Target, LytR/AlgR family response regulator transcription factor from Peptostreptococcaceae: SMIKVLICDDDKIVRDDIANIAKESGYVDYVKKVKDGIEAIEFIKNEKIDLLIIDIDMPYKNGIDSAEEILSIDKDIHIVFVTGFADYSLESFKVHPIDFVVKPFKKEKILDSINIAIDHINSHKIANNNFIEDTL
Starting binder, a 93-residue minibinder: DLEEIDKALKAIERLAERSDDERVLRFLLFLIFTLLRELSIFHSRNRGDPEAERRYFELPAIAYELIDAIVERIERVRRRRRRRRRRRRRRRR

Predicted complex (target, then binder):
Amino acid sequence: SMIKVLICDDDKIVRDDIANIAKESGYVDYVKKVKDGIEAIEFIKNEKIDLLIIDIDMPYKNGIDSAEEILSIDKDIHIVFVTGFADYSLESFKVHPIDFVVKPFKKEKILDSINIAIDHINSHKIANNNFIEDTL
Amino acid sequence: DLEEIDKALKAIERLAERSDDERVLRFLLFLIFTLLRELSIFHSRNRGDPEAERRYFELPAIAYELIDAIVERIERVRRRRRRRRRRRRRRRR
């Protein structure tokens, strides 16, 4: 299944790198790039996405606070955090992300996160179909 | 593999219940996350197997509940530290 990805990172080089990797996966319908959490939140208000890949350490509104607000708008979005340090903040775990990626990262780490997201999305579709069939 | 993941989650739960050391508790959170990644990999390789499909819904729910419990425990530890610091400041003035 093809997925829609939103990438949020204040570093243009990192943002572009993640986007190129996502496009190479073969499973991504499109990629939207934004530079901060405010832009990410505004985009989600008007557009559906499946996966948010978001930097934790951003100025003004950090990635965790941004992800929490995004999930309050659409709880079905899957979250991958990108971080410059492996000491994961306590608040990040409360978001229930599907993955953490530590900078600097190899291409395979981003591809793994996308594959995990696809598996989660497909599993939810199968479960919903089975529930509907059982209730009929 | 699924049995090993389940056993690991139960072991992590027991260790979390016995610890008030935030560094230990944060390490346990990391281990749970690692197990969630392993579960996703296992499920992707075993789609269609009835046991794998059933466990894929059960085990992540257990893991996330454990994450939430450990997070709450860390918050309690942090609140106790703040109360002790405030009492010390009031006495020092």

No laboratory measurement informs what follows: the structures and the binding outcomes are all computational predictions. Residues are numbered along each chain as shown.

The binder lays two helices, its second and third, across one face of the target. At one end of this site are the target's Asp87, Tyr88, Leu90, Phe93 and Lys94. In the middle are the loop His96-Pro97-Ile98 and the strand residues Asp99 and Phe100. At the far end, helical residues run from Lys109 through Asn115, Ile116, Asp119, His120 and Ser123 to Ala127. The site therefore mixes greasy patches with acidic residues and a few basic ones.

In the starting model, binder residues Leu29, Ile67, Val71, Ile74 and Arg78 cover the target's Leu90-Phe93 patch. Arg26 forms a salt bridge with the target's Asp87, Arg37 pairs with Asp99 and Asp112, and Glu75 pairs with Lys94. Phe33 sits over Ile98, Asp99 and Phe100, while Tyr64 rests on His96. Toward the far end, His43 and Tyr56 hydrogen-bond to Asp119, and Phe57 touches Ala127.

Variant 1: R37Y, H43Y, Y56N and I74K

Combining R37Y, H43Y, Y56N and I74K gives a predicted regression from the running best, so the starting design stays in place. Before the change, binder Arg37 pairs with the target's Asp99 and Asp112 and lies against Ile116, His43 hydrogen-bonds to Asp119, Tyr56 reaches Asp119, His120 and Ser123, and Ile74 covers Leu90. The variant's placement on the target is too uncertain for its new contacts to be read. One plausible factor is charge, since tyrosine cannot replace arginine's positive charge beside two aspartates. The four mutations arrive together, however, and none can be singled out.

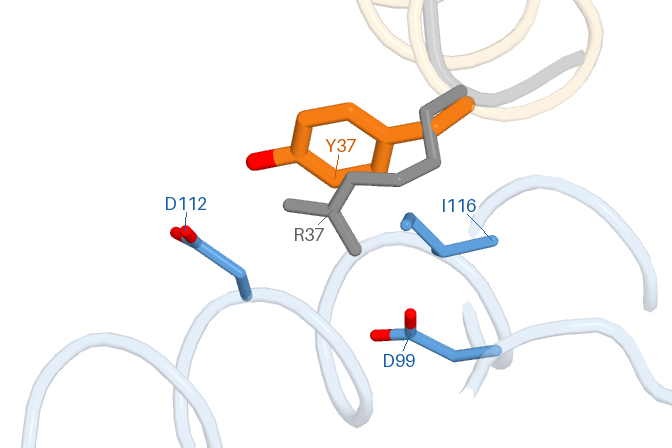
R37Y on the binder, laid onto the earlier design's pose, with the old side chain in gray, the new one in orange and the target's Asp99, Asp112 and Ile116 in blue. In every panel, a dashed line is a polar contact in that particular model; the text counts only contacts that most of the models share.

Variant 2: F57L

Judged against the running best, the F57L variant's predicted hold on the target is firmer, and the mutation is carried forward. Position 57 lies on the binder's third helix, at the far end of the site. There Phe57 touches the target's Ala127, whereas Leu57 rests on Ser123. The neighboring Tyr56 no longer shows its hydrogen bonds to Asp119 and His120, so a simple tally of contacts does not explain the gain. The smaller, flexible leucine may suit the small residues here better than a bulky ring.

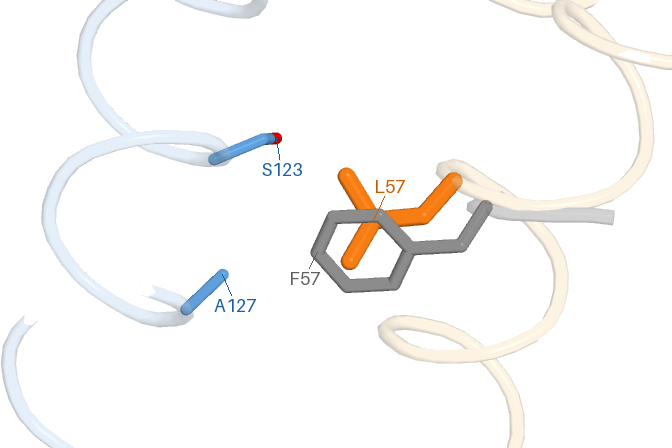
F57L on the binder, beside the target's Ser123 and Ala127.

Variant 3: L29F

With L29F, the binder appears, by prediction, to bind the target much less tightly, and the running best keeps Leu29. This residue is on the second helix, where it covers the target's Phe93. Phenylalanine is also greasy, so lost hydrophobicity is an unlikely cause. The larger, rigid ring may simply not fit where leucine does. The model gives no dependable placement for the variant, so that reading cannot be checked against its contacts.

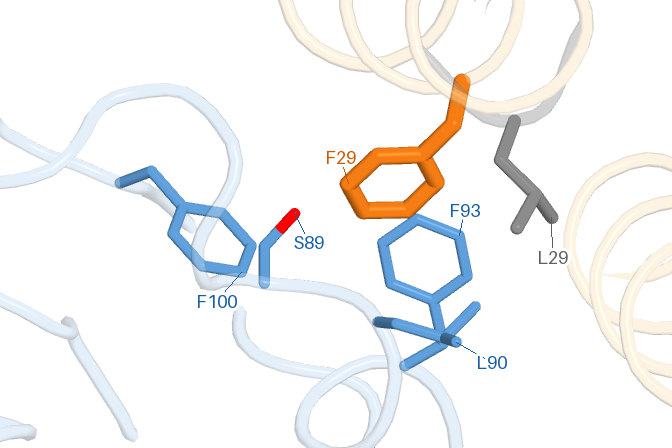
L29F on the binder, near the target's Ser89, Leu90, Phe93 and Phe100.

Variant 4: S44R

Predicted affinity of the binder for the target increases following S44R, with the running best as reference, and Arg44 is carried forward. Ser44, near the end of the second helix, makes only marginal contact with the target's Asp119. Arg44 lies firmly against it, and a positive side chain beside an acidic one is a natural match. Around it, binder Ser40 gains a hydrogen bond to Asp119 and Tyr56 gains contact with the same residue. Phe33 picks up Phe93 but gives up Ile98 and Asp99, and Phe30 leaves Tyr88. The likeliest reason for the gain is the new charge attraction at Asp119.

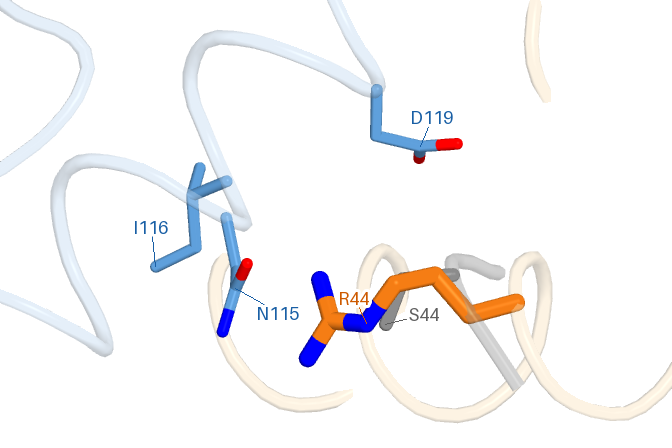
S44R on the binder, facing the target's Asn115, Ile116 and Asp119.

Variant 5: L57F

Restoring the original ring through L57F yields a predicted regression from the running best, and Leu57 stays. In the running best, Leu57 touches both Ser123 and Ala127 of the target; Phe57 holds no steady contact with either. Elsewhere, binder Phe30 regains Tyr88 and Arg37 regains Ile116, but these do not offset the change in the prediction. Together with F57L, this is consistent with a ring being too bulky for this spot, now with Arg44 present as well.

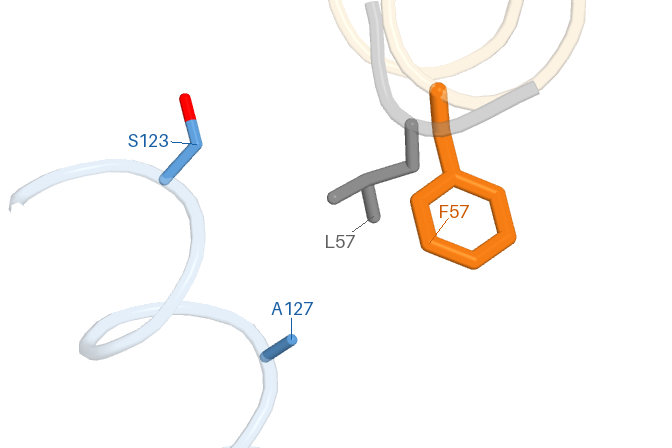
L57F on the binder, beside the target's Ser123 and Ala127.

Variant 6: V71E

Judged against the running best, the V71E variant's predicted hold on the target is far looser, so Val71 is retained. Val71 sits on the third helix, touching the target's Leu90 and Lys94. Glutamate could in principle attract Lys94, but it also brings a negative charge to the greasy surface around Leu90, which probably costs more. No reliable pose is available for the variant, so whether Glu71 ever meets Lys94 is unknown.

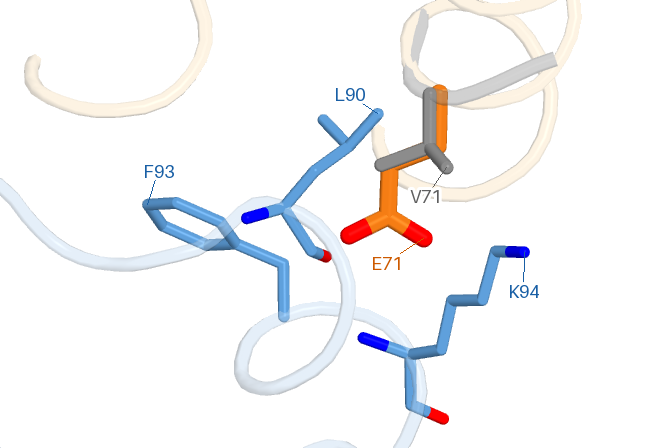
V71E on the binder, laid onto the earlier design's pose, near the target's Leu90, Phe93 and Lys94.

Variant 7: P50E and P60V

With P50E and P60V, the binder appears, by prediction, to bind the target more tightly, and both mutations are carried forward. Both sites are on the third helix, and neither proline steadily touches the target. Val60 now rests against His120, while Glu50 remains without a steady contact. On the second helix, Phe33 regains Ile98, Arg37 regains Ile116 and Ser40 touches Asp119; Tyr56 moves off Asp119. Val60 may help by adding a nonpolar contact, but the pair is not separated, so the credit stays shared.

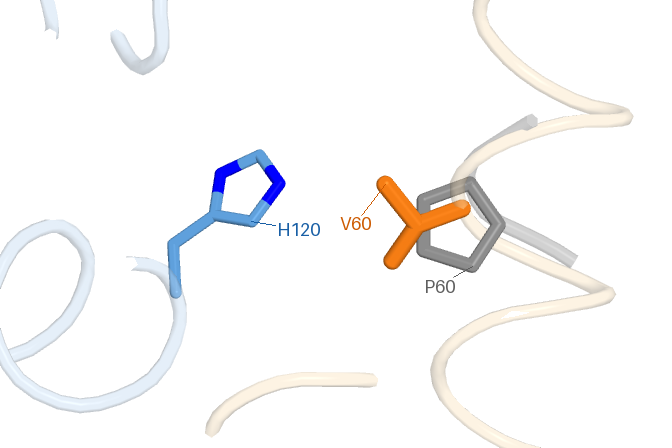
P60V on the binder, next to the target's His120.

Variant 8: F33Y and I41A

Predicted affinity of the binder for the target increases following F33Y and I41A, with the running best as reference, and both are carried forward. Phe33, in the middle of the second helix, already covers the target's Phe93, Pro97, Ile98 and Phe100. Tyr33 keeps all four, adds Asp99 and hydrogen-bonds to the backbone of Pro97. Position 41 has no steady target contact before or after, though Arg44 gains Asn115. Tyrosine plausibly helps by keeping the aromatic surface while adding a polar group, but I41A has not been tested apart from it.

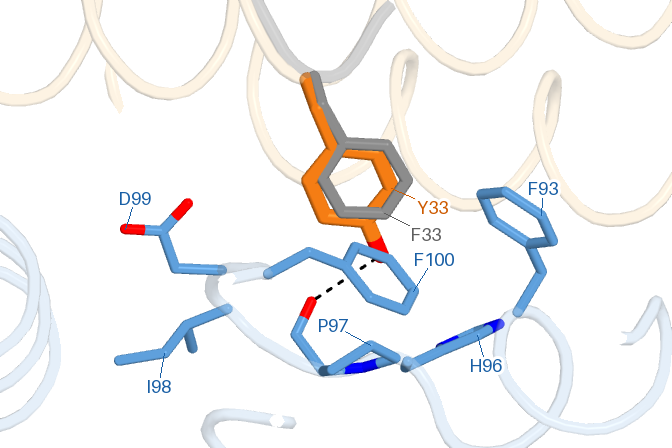
F33Y on the binder, over the target's Phe93, His96, Pro97, Ile98, Asp99 and Phe100.

Variant 9: Y56E and Y64F

Pairing Y56E with Y64F brings no predicted change from the running best, which therefore stands. On the third helix, Tyr56 touches the target's Ser123, a contact Glu56 only marginally keeps. Tyr64 covers His96 and His120 and hydrogen-bonds to the backbone of Pro97; Phe64 retains His96 alone. Binder His43 also drops its hydrogen bond to Asp119, and Arg44 leaves Asn115. Why so many lost contacts leave the prediction level is not clear from the model.

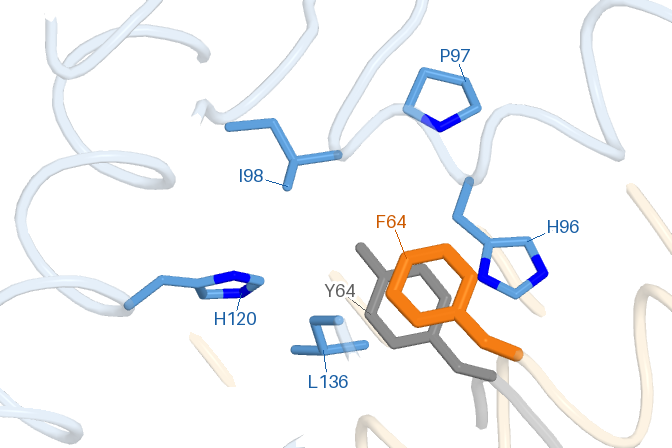
Y64F on the binder, near the target's His96, Pro97, Ile98, His120 and Leu136.

Variant 10: D49S, E53A, Y64F and R87G

Judged against the running best, the variant carrying D49S, E53A, Y64F and R87G has a firmer predicted hold on the target, and all four mutations are carried forward. Asp49 and Glu53 start without steady contacts. Ser49 comes marginally close to the target's Ile126, while Ala53 rests on Ser123 and Ile126. Phe64 keeps His96 and gains Pro97, but gives up His120 and tyrosine's hydrogen bond. Position 87 touches nothing in either version. Nearby, Glu50 reaches Ile126 and Tyr56 contacts Asp119 and hydrogen-bonds to His120, while His43 leaves Asp119. Replacing charged Glu53 with small, nonpolar alanine beside Ile126 is a plausible contributor, though the set does not isolate it.

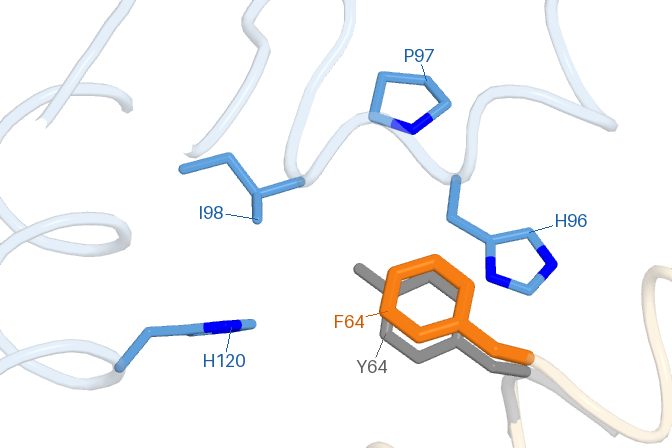
Y64F on the binder, near the target's His96, Pro97, Ile98 and His120.

Variant 11: R26K

With R26K, the binder appears, by prediction, to bind the target just as tightly, and the running best keeps Arg26. At the start of the site, Arg26 forms a salt bridge with the target's Asp87 and hydrogen-bonds to the backbone of Tyr88. Lys26 keeps the first interaction and loses the second, while binder Phe30 gains contact with Tyr88. The retained positive charge may account for the level result.

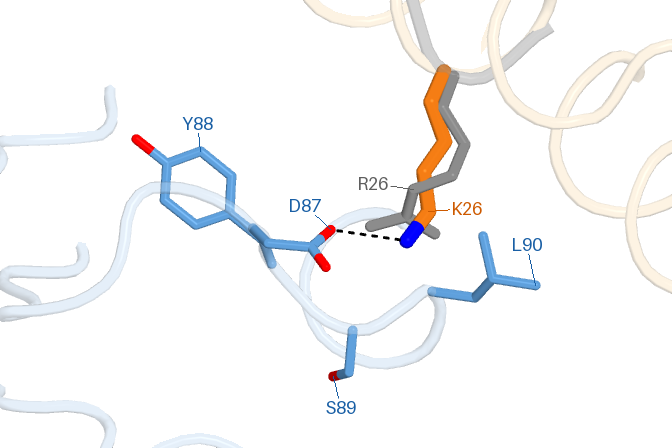
R26K on the binder, near the target's Asp87, Tyr88, Ser89 and Leu90.

Variant 12: E22D, H43V, E50A and F64Y

Predicted affinity of the binder for the target is maintained following E22D, H43V, E50A and F64Y, with the running best as reference, and none is carried forward. Position 22 stays clear of the target. His43 gives up a hydrogen bond to Ser123, and Val43 rests on Asp119 instead. Ala50 scarcely reaches Ile126, which Glu50 contacts. Tyr64 keeps His96 and exchanges its contact with Pro97's side chain for a hydrogen bond to that residue's backbone. Ser40 gains Asp119, while Arg44, Tyr56 and Arg78 each lose a contact. Gains and losses may offset one another, but the grouped mutations hide any individual effect.

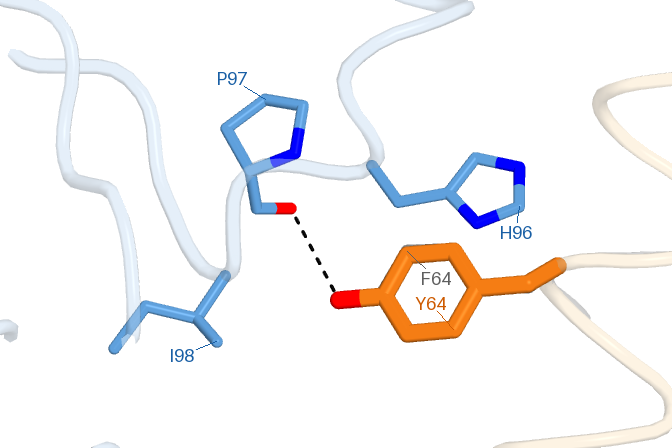
F64Y on the binder, near the target's His96, Pro97 and Ile98.

Variant 13: L29Q and E50D

Joining L29Q to E50D produces a large predicted regression from the running best, which is kept. Leu29 covers the target's Phe93; Gln29 touches Leu90 instead. Asp50 keeps Ile126 and even adds contact and a hydrogen bond with Asn130. Elsewhere, Arg26 and Tyr33 lose their hydrogen bonds to the backbones of Tyr88 and Pro97, and Arg44 leaves Asp119. Placing polar glutamine in a greasy patch is the likelier problem, although the two mutations are not tested separately.

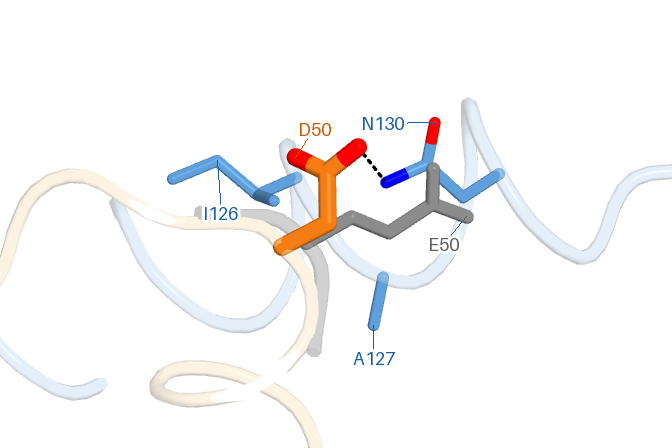
E50D on the binder, near the target's Ile126, Ala127 and Asn130.

Variant 14: R26L and E51R

Judged against the running best, the R26L and E51R variant's predicted hold on the target is neither firmer nor looser, and the running best stands. Leu26 gives up both the salt bridge with Asp87 and the hydrogen bond to Tyr88's backbone, making only slight contact with Leu90. Position 51 has no steady contact in either form. Phe30 gains Tyr88 and Phe93, and this extra greasy contact may compensate for the lost charge pairing.

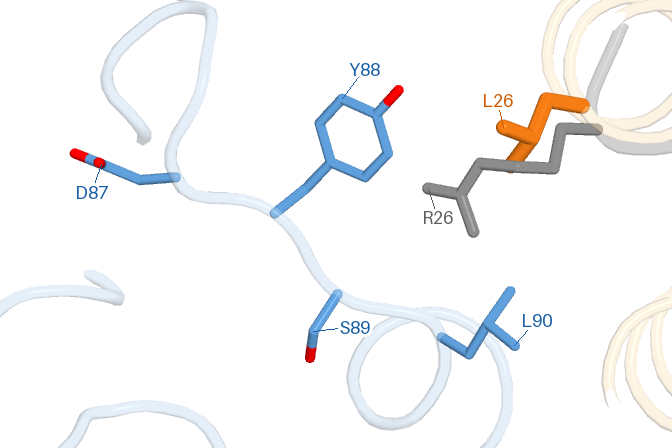
R26L on the binder, near the target's Asp87, Tyr88, Ser89 and Leu90.

Variant 15: F64Y

With F64Y, the binder appears, by prediction, to bind the target just as tightly, and Phe64 stays in the running best. Phe64 rests on the target's His96 and Pro97. Tyr64 keeps His96 and hydrogen-bonds to the backbone of Pro97. Tested alone, the swap suggests that an aromatic ring matters more here than the hydroxyl group. It also suggests that Y64F contributes little to the gain seen with D49S, E53A and R87G.

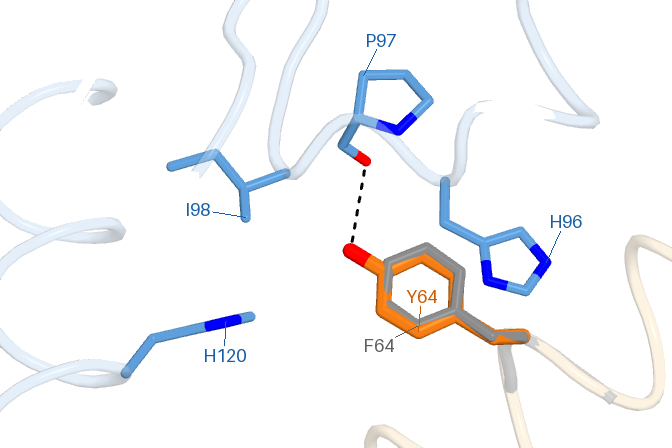
F64Y on the binder, near the target's His96, Pro97, Ile98 and His120.

Variant 16: Y33F and V71Q

Predicted affinity of the binder for the target falls sharply following Y33F and V71Q, with the running best as reference, so neither is carried forward. Phe33 keeps Phe93, Pro97, Asp99 and Phe100 and adds Ile98, but loses the hydrogen bond to Pro97's backbone. Gln71 hydrogen-bonds to the backbone of Leu90 and still touches Leu90 and Phe93, but not Lys94. Contacts from Ser40, Arg44 and Glu50 also disappear. Polar glutamine in a greasy patch is a reasonable suspect, but the pair leaves the blame unassigned.

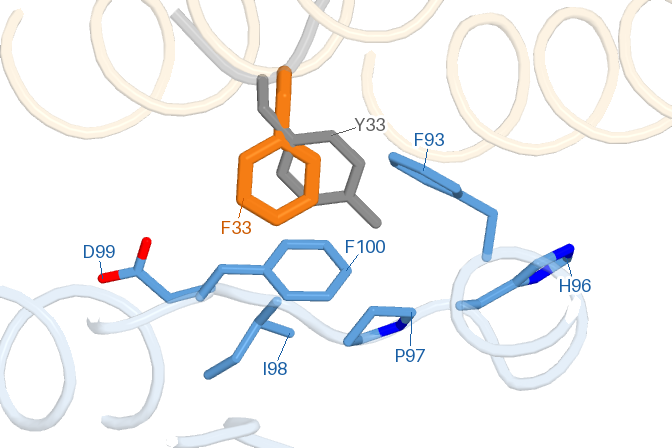
Y33F on the binder, over the target's Phe93, His96, Pro97, Ile98, Asp99 and Phe100.

Variant 17: E50L and L57V

Introducing E50L and L57V together makes no predicted change from the running best, which is retained. Leu50 still touches the target's Ile126, and Val57 still touches Ser123 and His124, just as Leu57 does. The preserved contacts fit the level prediction, and valine, like leucine, is a compact nonpolar side chain.

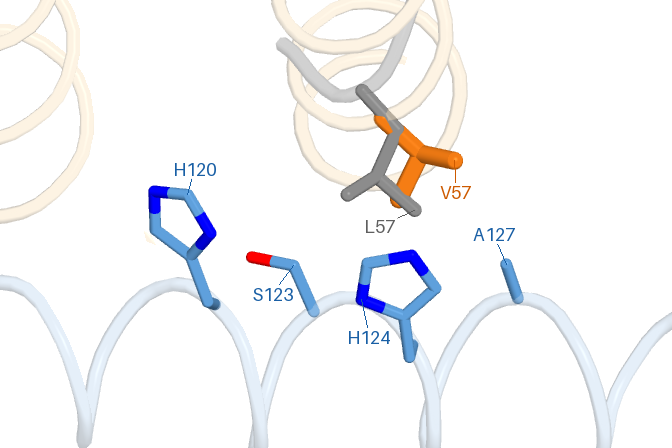
L57V on the binder, beside the target's His120, Ser123, His124 and Ala127.

Variant 18: E50I, Y56P, V71I and R78F

Judged against the running best, the variant with E50I, Y56P, V71I and R78F has a far looser predicted hold on the target, and none of its mutations is kept. Ile50 trades Ile126 for Ile132. Pro56 loses all of Tyr56's contacts with Asp119, His120 and Ser123. Ile71 keeps Val71's contacts with Leu90, Phe93 and Lys94, while Phe78 no longer holds Leu90. Elsewhere, His43 gains Asp119 and Ser123, but Ile67 leaves Phe93. Proline, which disfavors the interior of a helix, is a likely contributor, though four mutations change at once.

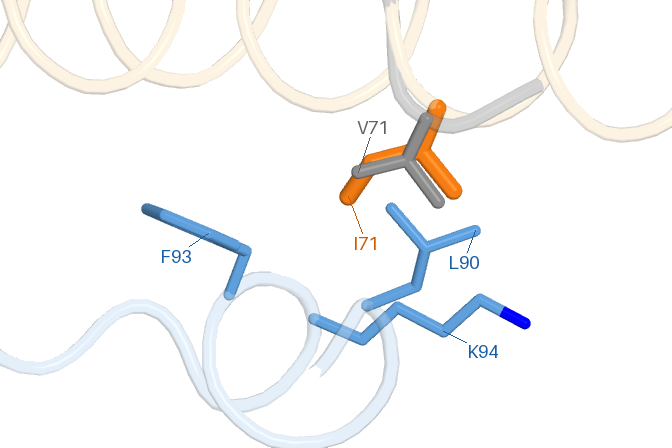
V71I on the binder, near the target's Leu90, Phe93 and Lys94.

The overall best

The best design is the one reached with D49S, E53A, Y64F and R87G, which also carries F57L, S44R, P50E, P60V, F33Y and I41A. Its predicted binding is far stronger than the starting design's.

Final binder: DLEEIDKALKAIERLAERSDDERVLRFLLFLIYTLLRELSAFHRRNRGSEEAARRYLELVAIAFELIDAIVERIERVRRRRRRRRRGRRRRRR

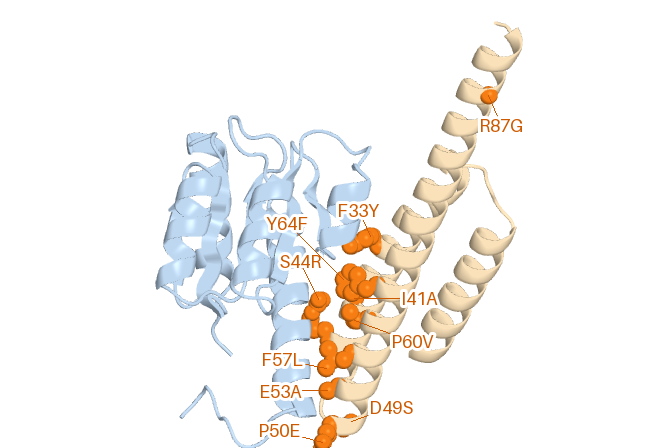
The whole final complex, with the target in pale blue, the binder in pale orange and the side chains that differ from the start shown as orange spheres.

What this target wants from a binder

The predictions favor a compact greasy core over the target's Leu90 and Phe93. Leucine at binder position 29 looks especially important: phenylalanine alone is much worse, and glutamine is much worse alongside E50D. Position 71 favors valine. Glutamate alone is strongly disfavored, glutamine fails in a pair, and isoleucine remains unresolved because it appears only in a failing group.

Over the target's His96-Phe100 stretch, aromatic residues suit positions 33 and 64. Tyrosine at 33 is the supported choice, though its benefit is never isolated. At 64, phenylalanine and tyrosine are interchangeable.

Around Asp119, a positive side chain at position 44 is favored, as S44R shows on its own. Near Ser123 and Ile126, position 57 wants a compact aliphatic residue and not phenylalanine. Alanine at 53 and valine at 60 belong to improving groups, so they are sensible choices without individual proof. Proline at 56 is best avoided, with the caution that it is tested only among other mutations.

Not every visible contact matters equally in these predictions. Position 26 tolerates lysine, and also leucine when paired with E51R, despite the lost salt bridge. Position 50 accepts alanine or leucine within unchanged groups. Arg37 and Glu75 make sensible charge pairs with the target's Asp99 and Lys94, but the first is changed only within a group and the second never, so their individual worth remains open.